# Mutations in a nanobody designed against TTLL3B

The target was tubulin glycylase 3B (TTLL3B) from Drosophila melanogaster.

Target sequence: LEERMAFIEDYQQTQARSLLLYVREHQPAELISENGTIFSTTLDFALGKVKKMVRHAEHYSLDDARIKPPTPAEIVENQTFMVQSTDVLKSNAKFKVSEKVMAEYARLAGLYLDQIESLRPDYRWDGSRNLWILKPGYQSRGIGIVIRSSLDDILQWTSNNQNKKYIVQKYIERPLLIYRTKFDIRQYMLLTITDTKVSIWTYRDCYLRFSSQEFTMDDLRESIHLTNNSVQKRYKNKTNRDSRLPKNNMWSLDQFKNYLRIMGAPDGSWSKTYNGFKQNLVAVVMASLDETELLQNAFELYGCDFMLDEHYNPILIEINSTPDLSPSTEITARICPMVLKDCIRVVVDLPKNPTAAT

Starting nanobody, numbered sequentially along the chain: EVQLVESGGGLVQAGGSLRLFCAASGFTFDSYAMAWLRQAPGKRREWVAYITRSGSTDYADSVKDRFTISRDNAKNTVSLQMNSLKPEDTAIYFCAADVGWEVVYGESPSDYNYWGQGTQVTVSS

Here is the predicted structure of the unmutated complex.
């Protein structure tokens, strides 16, 4: 119940940001009509919501420590906002205000979005569609993953499956694309535990996985949006897919580095990306250790999935504790056995062959 | 048991060329990525070149287009062809082997699993 209420609040906050993004990305004249059905109070509500989010992120206040239930008037106000904002975002409903007034709202939307994005950089990736991805906690390899936009649909779907644990995450609407196609990067991570001390290792090699179809937000099919090989192997590549993409839907790291060179990416772009992988993974692991019992002389292998933004910054999507290491392409046939052999070398061989003194 | 032995260093005039070799023994050579690093007098050791098990290469910006790393898995050797040498290339050059995992937090003996003793390269003006 409390998790459900927290999600509803997150959804409503995301809706407010989505409306402001929509307003910022359109010309004021495109957003208005003499016959418009949307009141300016909907924009006032969205601006107020985001302003409150900025205040919370900058200054934790003891006056706000207790979460109060909304009043009946606040419930009605929230419901009205959700209806009107949904009409704008999904039905292209127009505001009944002057162009001058709409331009001022667009200016304010830009200011508040810049403020919250400086404090929460991950919000830059969200887009305006308020899409959420639902992942079963009991499955992997992309099985049972769905993408939904409607709050009612999400709440109904989780209610119909309440004996199953699900993770609900905001969908990343603005990933980097290669030849108009979505991809992720599989990065392996190893944790080793010695004398109750943790060491975190990243593998120097990785590979890219592509979807079988061009990216579009107009179609939420898994063949477009889920880059897992176990999902994509069930689909044939579409005939309109760029011919420069691999037929087996995988690139080696060398192929990606060559792509970066051809596209004129700044020198050191891969090093920046890989350093970002390291930073993200260290942060996640260290945040988790306070809740984890340390076992002497243990190790764990993880498969980590990243997307990139348009500036090649990594976006950590998932850390899989039971990664599939089965060879499915010539690339995985090379990398996956080597990852396992190198794990043994780290765990067994390195302790037996200590570094020589300087 | 595990040994990496560098050779081919020496004195060379600026603009000249040298080829360094690293002979590996005591481990399964073709299962390791290999690297060259260097340490100039009074400076910290710096990475120069890297070659994966499959032969893919990468280079530090300061040597890019002048140095070429290669490996011969049949002879258990890695080499570094150094062209257009400059006085700032003067350093002790080290060969290193890598298991493919990089420690990014915590304790490890080093960034590389095995190191050679080094060979001196001196570039005169």
């Amino acid at each position: 119940l409390e998790e459900r209420m927290a999600f509803i609040e997150d959804y409503q906050q995301t809706q407010a940001r989505s409306l402001l993004l929509y307003v910022r990305e359109h010309q004021p004249a495109e957003l208005i009509s003499e016959n418009g059905t949307i009141f300016s109070t909907t924009l006032d509500f969205a601006l107020g919501k985001v302003k409150k989010m900025v205040r919370h992120a900058e200054h934790y206040s003891l006056d706000d420590a207790r979460i109060k239930p909304p009043t009946p008037a606040e419930i009605v106000e929230n419901q009205t906002f959700m209806v009107q904002s949904t009409d704008v975002l999904k039905s292209n409903a127009k505001f009944k205000v002057s162009e001058k007034v709409m331009a001022e709202y667009a200016r304010l939307a830009g200011l508040y979005l810049d403020q919250i994005e400086s404090l929460r950089p991950d919000y830059r990736w969200d887009g305006s569609r308020n899409l959420w991805i639902l992942k079963p906690g009991y499955q992997s390899r992309g099985i049972g993953i769905v993408i939904r936009s409607s709050l009612d649909d999400i709440l109904q779907w989780t209610s119909n499956n309440q004996n199953k644990k699900y993770i609900v995450q905001k969908y990343i609407e603005r990933p980097l694309l290669i030849y108009r196609t979505k991809f992720d990067i599989r990065q392996y991570m190893l944790l080793t535990i010695t004398d109750t001390k943790v060491s975190i290792w990243t593998y120097r090699d990785c590979y890219l996985r592509f979807s079988s179809q061009e990216f579009t937000m107009d179609d939420l099919r898994e063949s477009i949006h889920l880059t897992n090989n176990s999902v994509q192997k069930r689909y044939k590549n579409k005939t309109n897919r760029d011919s420069r993409l691999p037929k087996n839907n995988m690139w080696s790291l060398d192929q990606f580095k060559n792509y970066l060179r051809i596209m004129g990416a700044p020198d050191g772009s891969w090093s920046k990306t890989y350093n970002g992988f390291k930073q993200n993974l260290v942060a996640v692991v260290m945040a988790s250790l306070d809740e984890t019992e340390l076992l002497q002389n243990a190790f764990e292998l993880y498969g980590c999935d990243f997307m990139l933004d348009e500036h090649y910054n990594p976006i950590l999507i998932e850390i899989n504790s039971t990664p599939d290491l089965s060879p499915s392409t010539e690339i995985t046939a090379r990398i996956c056995p080597m990852v396992l052999k190198d794990c043994i070398r780290v765990v067994v061989d390195l302790p037996k062959n200590p570094t020589a003194a300087t | 048991e595990v040994q990496l032995v560098e050779s081919g260093g020496g004195l060379v005039q600026a603009g000249g060329s040298l080829r360094l070799f690293c002979a590996a023994s005591g481990f399964t050579f073709d299962s390791y990525a290999m690297a060259w690093l260097r340490q100039a007098p009074g400076k910290r050791r710096e990475w120069v070149a890297y070659i994966t098990r499959s032969g893919s290469t990468d280079y530090a910006d300061s040597v890019k287009d002048r140095f070429t790393i290669s490996r011969d898995n049949a002879k258990n050797t890695v080499s570094l062809q150094m062209n257009s040498l400059k006085p700032e290339d003067t350093a002790i050059y080290f060969c290193a082997a890598d298991v493919g995992w990089e420690v990014v937090y915590g304790e490890s003996p080093s960034d590389y699993n095995y190191w050679g003793q080094g060979t001196q390269v001196t570039v005169s003006s």

All structures and effects described here were predicted by a model, and none was tested experimentally.

## CDR2 and CDR3

The first mutant combined S56Y, Y105F and N113R. Binder S56 had hydrogen-bonded to target D254, Y105 had rested against target I200, V282 and M286, and N113 had grazed target L350. This mutant was predicted to bind more weakly than the parent sequence, which was retained. Y56 found no stable partner, F105 lost V282, and R113 formed a salt bridge with target D349 but lay near the like-charged R345. The binder also shifted, breaking the salt bridge from its R53 to target D342. Any of these changes could have contributed.

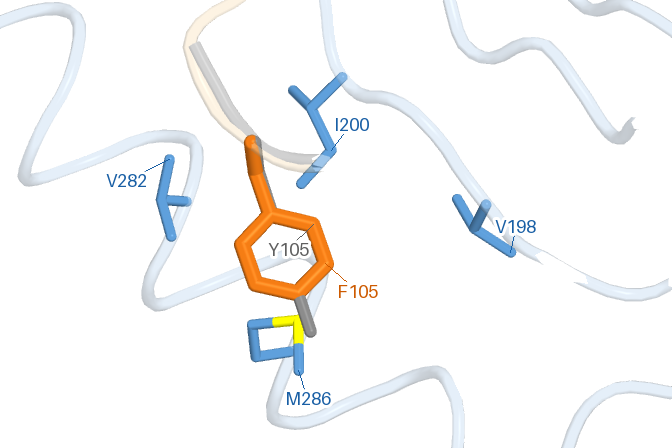
Y105F, with the old side chain in gray, the new one in orange and target V198, I200, V282 and M286 in blue. Here and below, any dashes link polar atoms that lie close in one sampled model; some don't hold up in repeat predictions, and the text doesn't count them.

S56Y was next paired with V99T, at a valine that had only brushed target D342, R345 and V346. The model suggested that affinity stayed about where it was, and neither mutation was kept. T99 packed against V346, while Y56 traded the hydrogen bond with target D254 for one with K257 and lay against both, perhaps an even exchange.

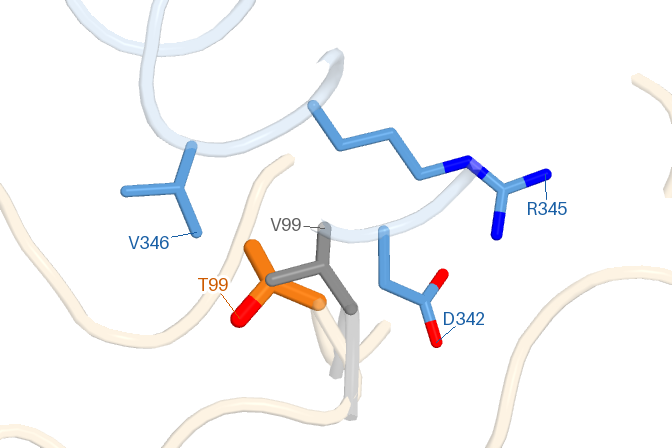
V99T beside target D342, R345 and V346.

V99T was then combined with A33T and S54Y, at two positions that had lacked stable target contacts. The predicted hold on the target tightened, and this mutant became the parent sequence. Y54 reached target R334 and T99 again met V346, whereas T33 had no steady partner. Elsewhere, binder D111 gained a salt bridge with target R204, and binder W101 and N113 gained hydrogen bonds to the target backbone. The added packing plausibly helped, although no mutation was tested alone.

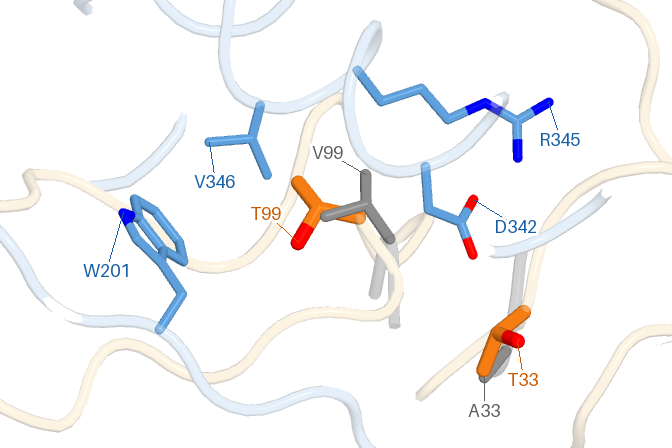
V99T and A33T with target W201, D342, R345 and V346.

The following mutant carried Y54S, removing the ring from target R334, and V103L, at a valine that had lain against target W201. It appeared in the model to bind less strongly than the parent sequence and was discarded. S54 made only glancing contacts, L103 stayed on W201, and binder D111 lost its salt bridge. Loss of the tyrosine's packing seemed the likelier cause.

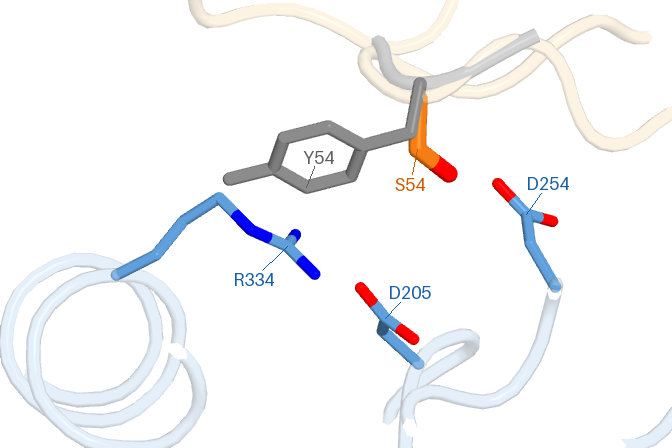
Y54S near target D205, D254 and R334, with the old binder superimposed on the new pose.

## CDR1 and the helix bearing target R345

S31E and Y32D replaced two binder residues that had engaged target R345, the serine through hydrogen bonds and the tyrosine through packing. The computed result was a poorer binder, so the parent sequence stood. E31 formed a salt bridge with target K341 and D32 another with R345, but D32 also sat near the acidic D342, and binder R53, Y54 and S56 each lost a contact. Repulsion and these losses may have outweighed the new charge pairs.

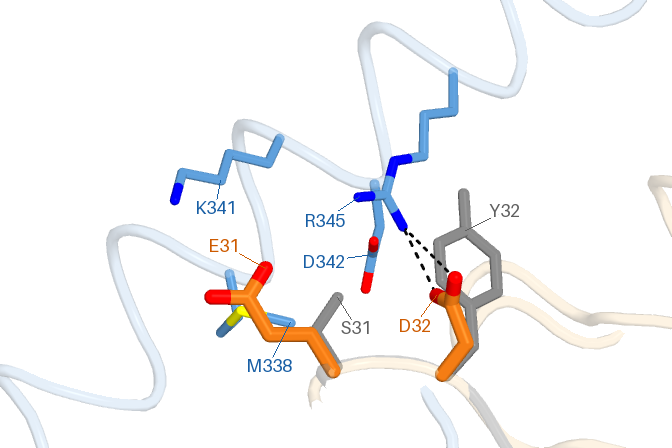
S31E and Y32D with target M338, K341, D342 and R345, the old binder overlaid on the new pose.

## The periphery and the surface of target W201

V103L, on target W201, returned alongside K64R, at a framework lysine with no lasting target contact. This mutant was predicted to be a slightly better binder, and both mutations were carried forward. L103 kept the same partner, while R64 lay against target D267 and G268 and hydrogen-bonded to S271. Binder residues 56 to 58 also gained hydrogen bonds. Arginine's broad, polar tip may have extended the interface, though its share could not be separated from the leucine's.

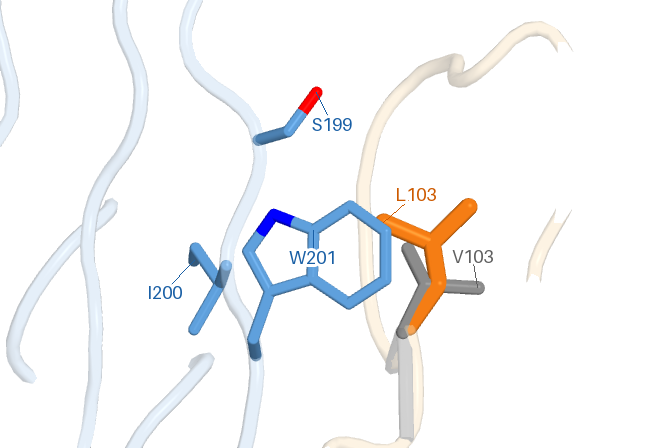
V103L beside target S199, I200 and W201.

Another mutant combined S56N, L103V and Y114H. Binder S56 had hydrogen-bonded to target D254 and K257, L103 had touched target W201, and Y114 had lacked a steady partner. Predicted binding roughly matched that of the parent sequence, which was kept. N56 bonded to target D205 and the D254 backbone, V103 remained on W201, and H114 scarcely reached target T358. One set of polar contacts had apparently replaced another of similar value.

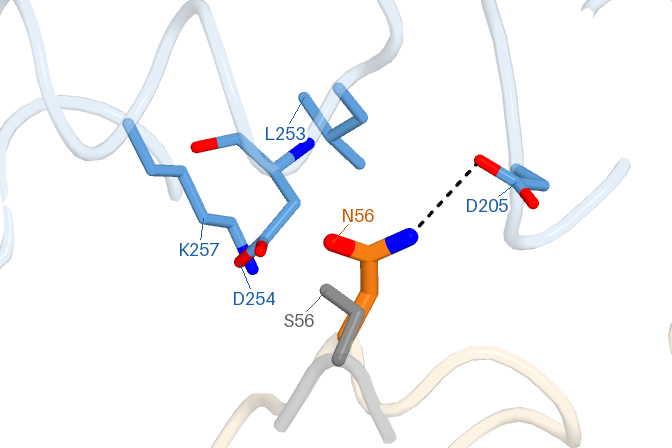
S56N among target D205, L253, D254 and K257.

Y32H and L103V altered binder side chains that had rested on target R345 and W201, respectively. The model suggested lower affinity than before, and the pair was dropped. Both packing contacts survived and H32 added a hydrogen bond to R345, but the backbone of binder S31 lost its bond to that arginine. Because L103V had just appeared in a neutral mutant, suspicion fell tentatively on the smaller, more polar ring at position 32.

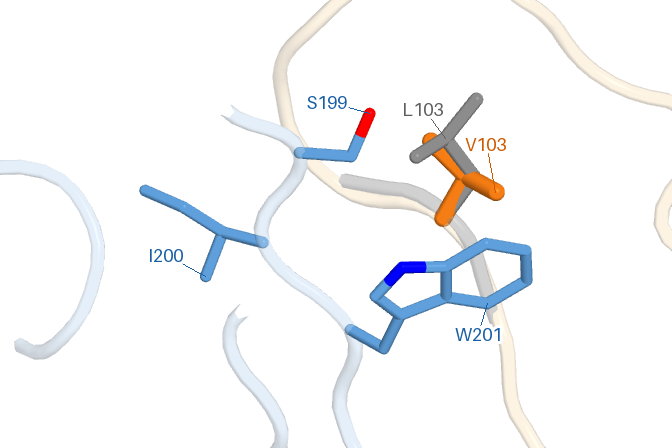
L103V with target S199, I200 and W201.

## Around target M338

T33H alone replaced a threonine that now skimmed target R204. The computed hold was neither tighter nor looser, leaving the parent sequence unchanged. H33 packed against target M338 and hydrogen-bonded to D342, while binder R53 lost its salt bridge with the same aspartate. Gain and loss probably cancelled.

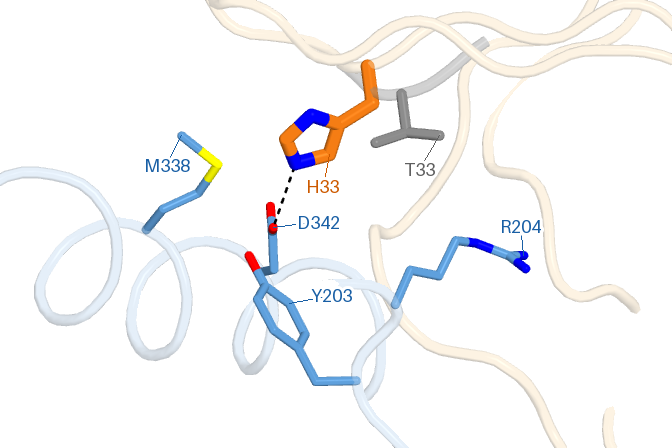
T33H with target Y203, R204, M338 and D342.

T52N changed a CDR2 threonine that had made no stable target contact. In the model this mutant seemed to bind slightly more strongly, and it became the parent sequence. N52 only brushed target D205 and M338, too little to explain the result. The benefit may have been indirect, since binder Y50 gained a hydrogen bond to the backbone of target R204 and binder Y54 extended onto M338.

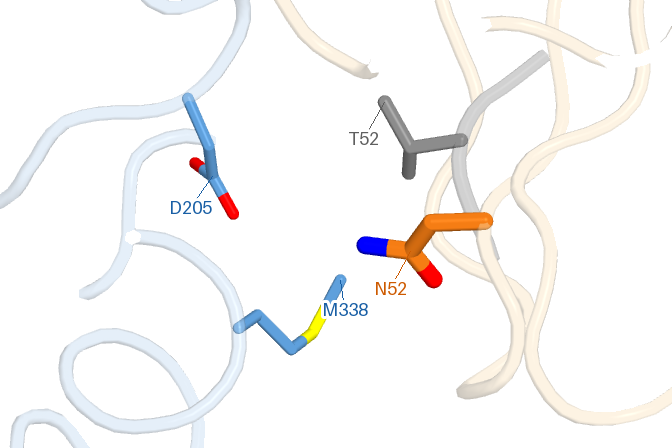
T52N near target D205 and M338.

N52T and L103V, reversions at the positions facing target D205 and W201, were joined by Y54R, at the tyrosine lying on target R334 and M338. The prediction was for a poorer binder, and the mutant was set aside. T52 had no steady contact, V103 stayed on W201, and R54 met R334 but no longer M338. Placing two arginines together was probably unfavorable, although undoing T52N may also have mattered.

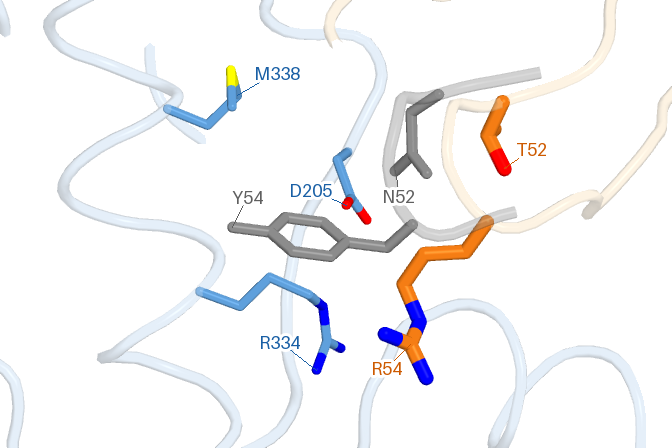
Y54R and N52T with target D205, R334 and M338.

T33H, N52T and Y114H were then combined. Binder T33 had lacked a steady partner, N52 had grazed target D205 and M338, and Y114 had come to rest on target N353. The change was predicted to be about neutral and was not adopted. H33 again engaged target M338 and D342, and H114 hydrogen-bonded to N353. These gains perhaps offset the disengagement of T52 and the loss of the hydrogen bond from binder Y50.

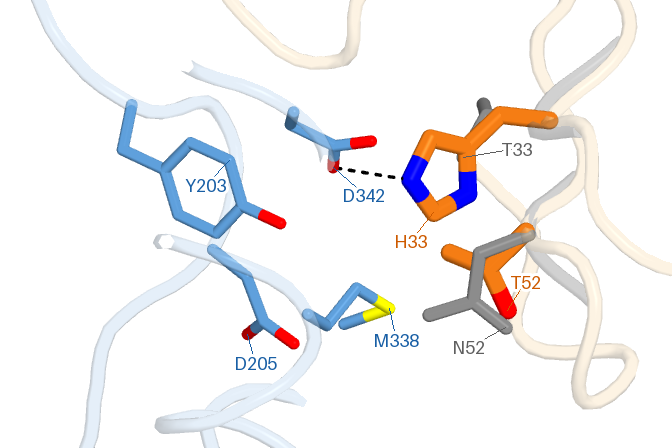
T33H and N52T with target Y203, D205, M338 and D342.

## CDR3 along target T202 to R204

G100W and N113K were introduced together. Binder G100 had paired backbone to backbone with target R204, and N113 had hydrogen-bonded to target R345 and N353. This mutant was predicted to bind far more weakly than the parent sequence and was rejected. W100 kept the backbone bond and pressed against target Y203, R204 and D205, but the binder shifted, CDR1 lost contacts with R345, and K113 merely grazed target A357. The bulky indole may have displaced the binder, though the lost asparagine bonds could also have been responsible.

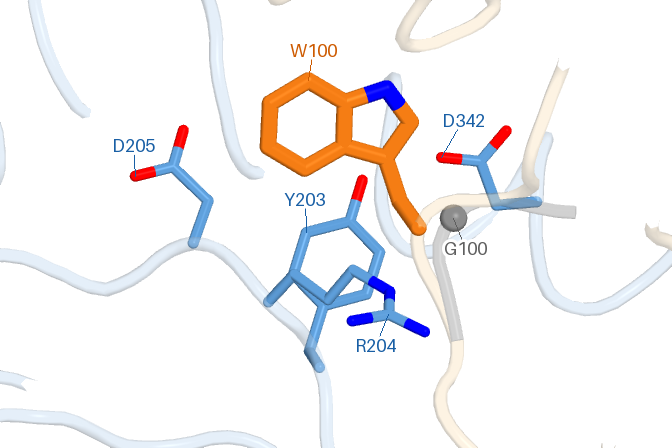
G100W with target Y203, R204, D205 and D342.

E102T replaced a glutamate that had formed salt bridges with target R204 and K278, a hydrogen bond with Y274 and a backbone pairing with T202. The model left affinity about where it was, and the parent sequence was retained. T102 gave up both salt bridges but kept the backbone pairing and hydrogen-bonded to R204 and Y274, suggesting that a neutral polar side chain could substitute for the charge.

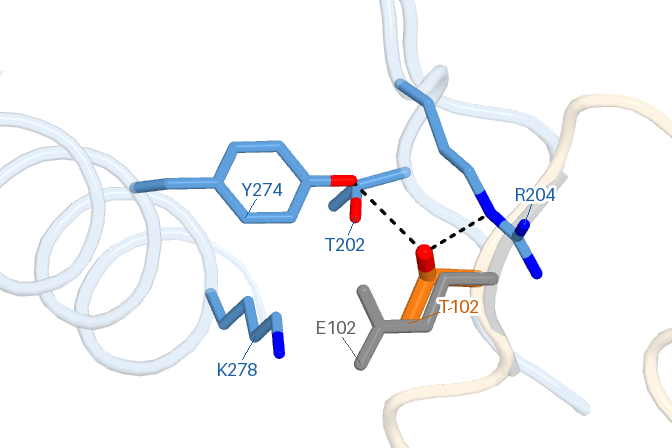
E102T with target T202, R204, Y274 and K278.

## The interface as a whole

The best design carried A33T, T52N, S54Y, K64R, V99T and V103L. It was predicted to bind far better than the starting nanobody, with moderate confidence in the modelled interface.

Final sequence: EVQLVESGGGLVQAGGSLRLFCAASGFTFDSYTMAWLRQAPGKRREWVAYINRYGSTDYADSVRDRFTISRDNAKNTVSLQMNSLKPEDTAIYFCAADTGWELVYGESPSDYNYWGQGTQVTVSS

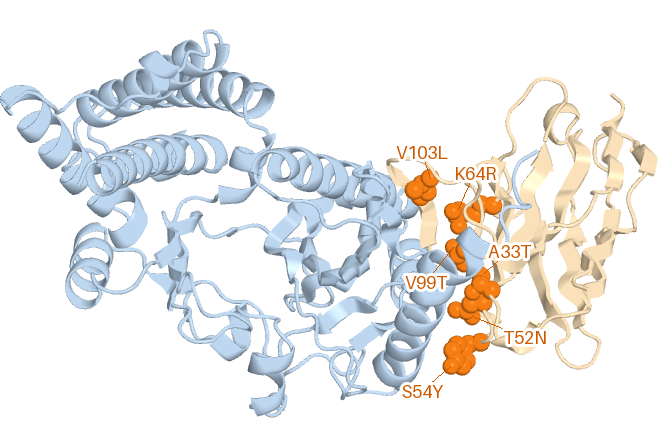
The final complex, with the target in pale blue, the binder in pale orange and side chains differing from the start as orange spheres.

CDR3 carried the modelled interface. Binder G100, E102, V104 and Y105 paired with the backbone of target R204, T202 and I200. Binder W101, never mutated, nestled among largely hydrophobic target residues including Y188, L190, W201, V339 and V346. Binder V104 and Y105 covered a patch around target V282, while binder D98 and D111 complemented the charge of R204.

Around this core, the predictions favored tyrosines at binder positions 32 and 54 against target arginines, threonine at 99, an aliphatic residue at 103 and, slightly, asparagine at 52 and arginine at 64 together with leucine at 103. Position 102 accepted glutamate or threonine, and position 33 threonine or histidine. The predictions disfavored mutants that placed bulk at 100, a basic residue at 113, or a like charge beside target R334 or D342. Most of these preferences rested on combined mutations, and added contacts often brought no predicted gain when existing ones were lost in exchange.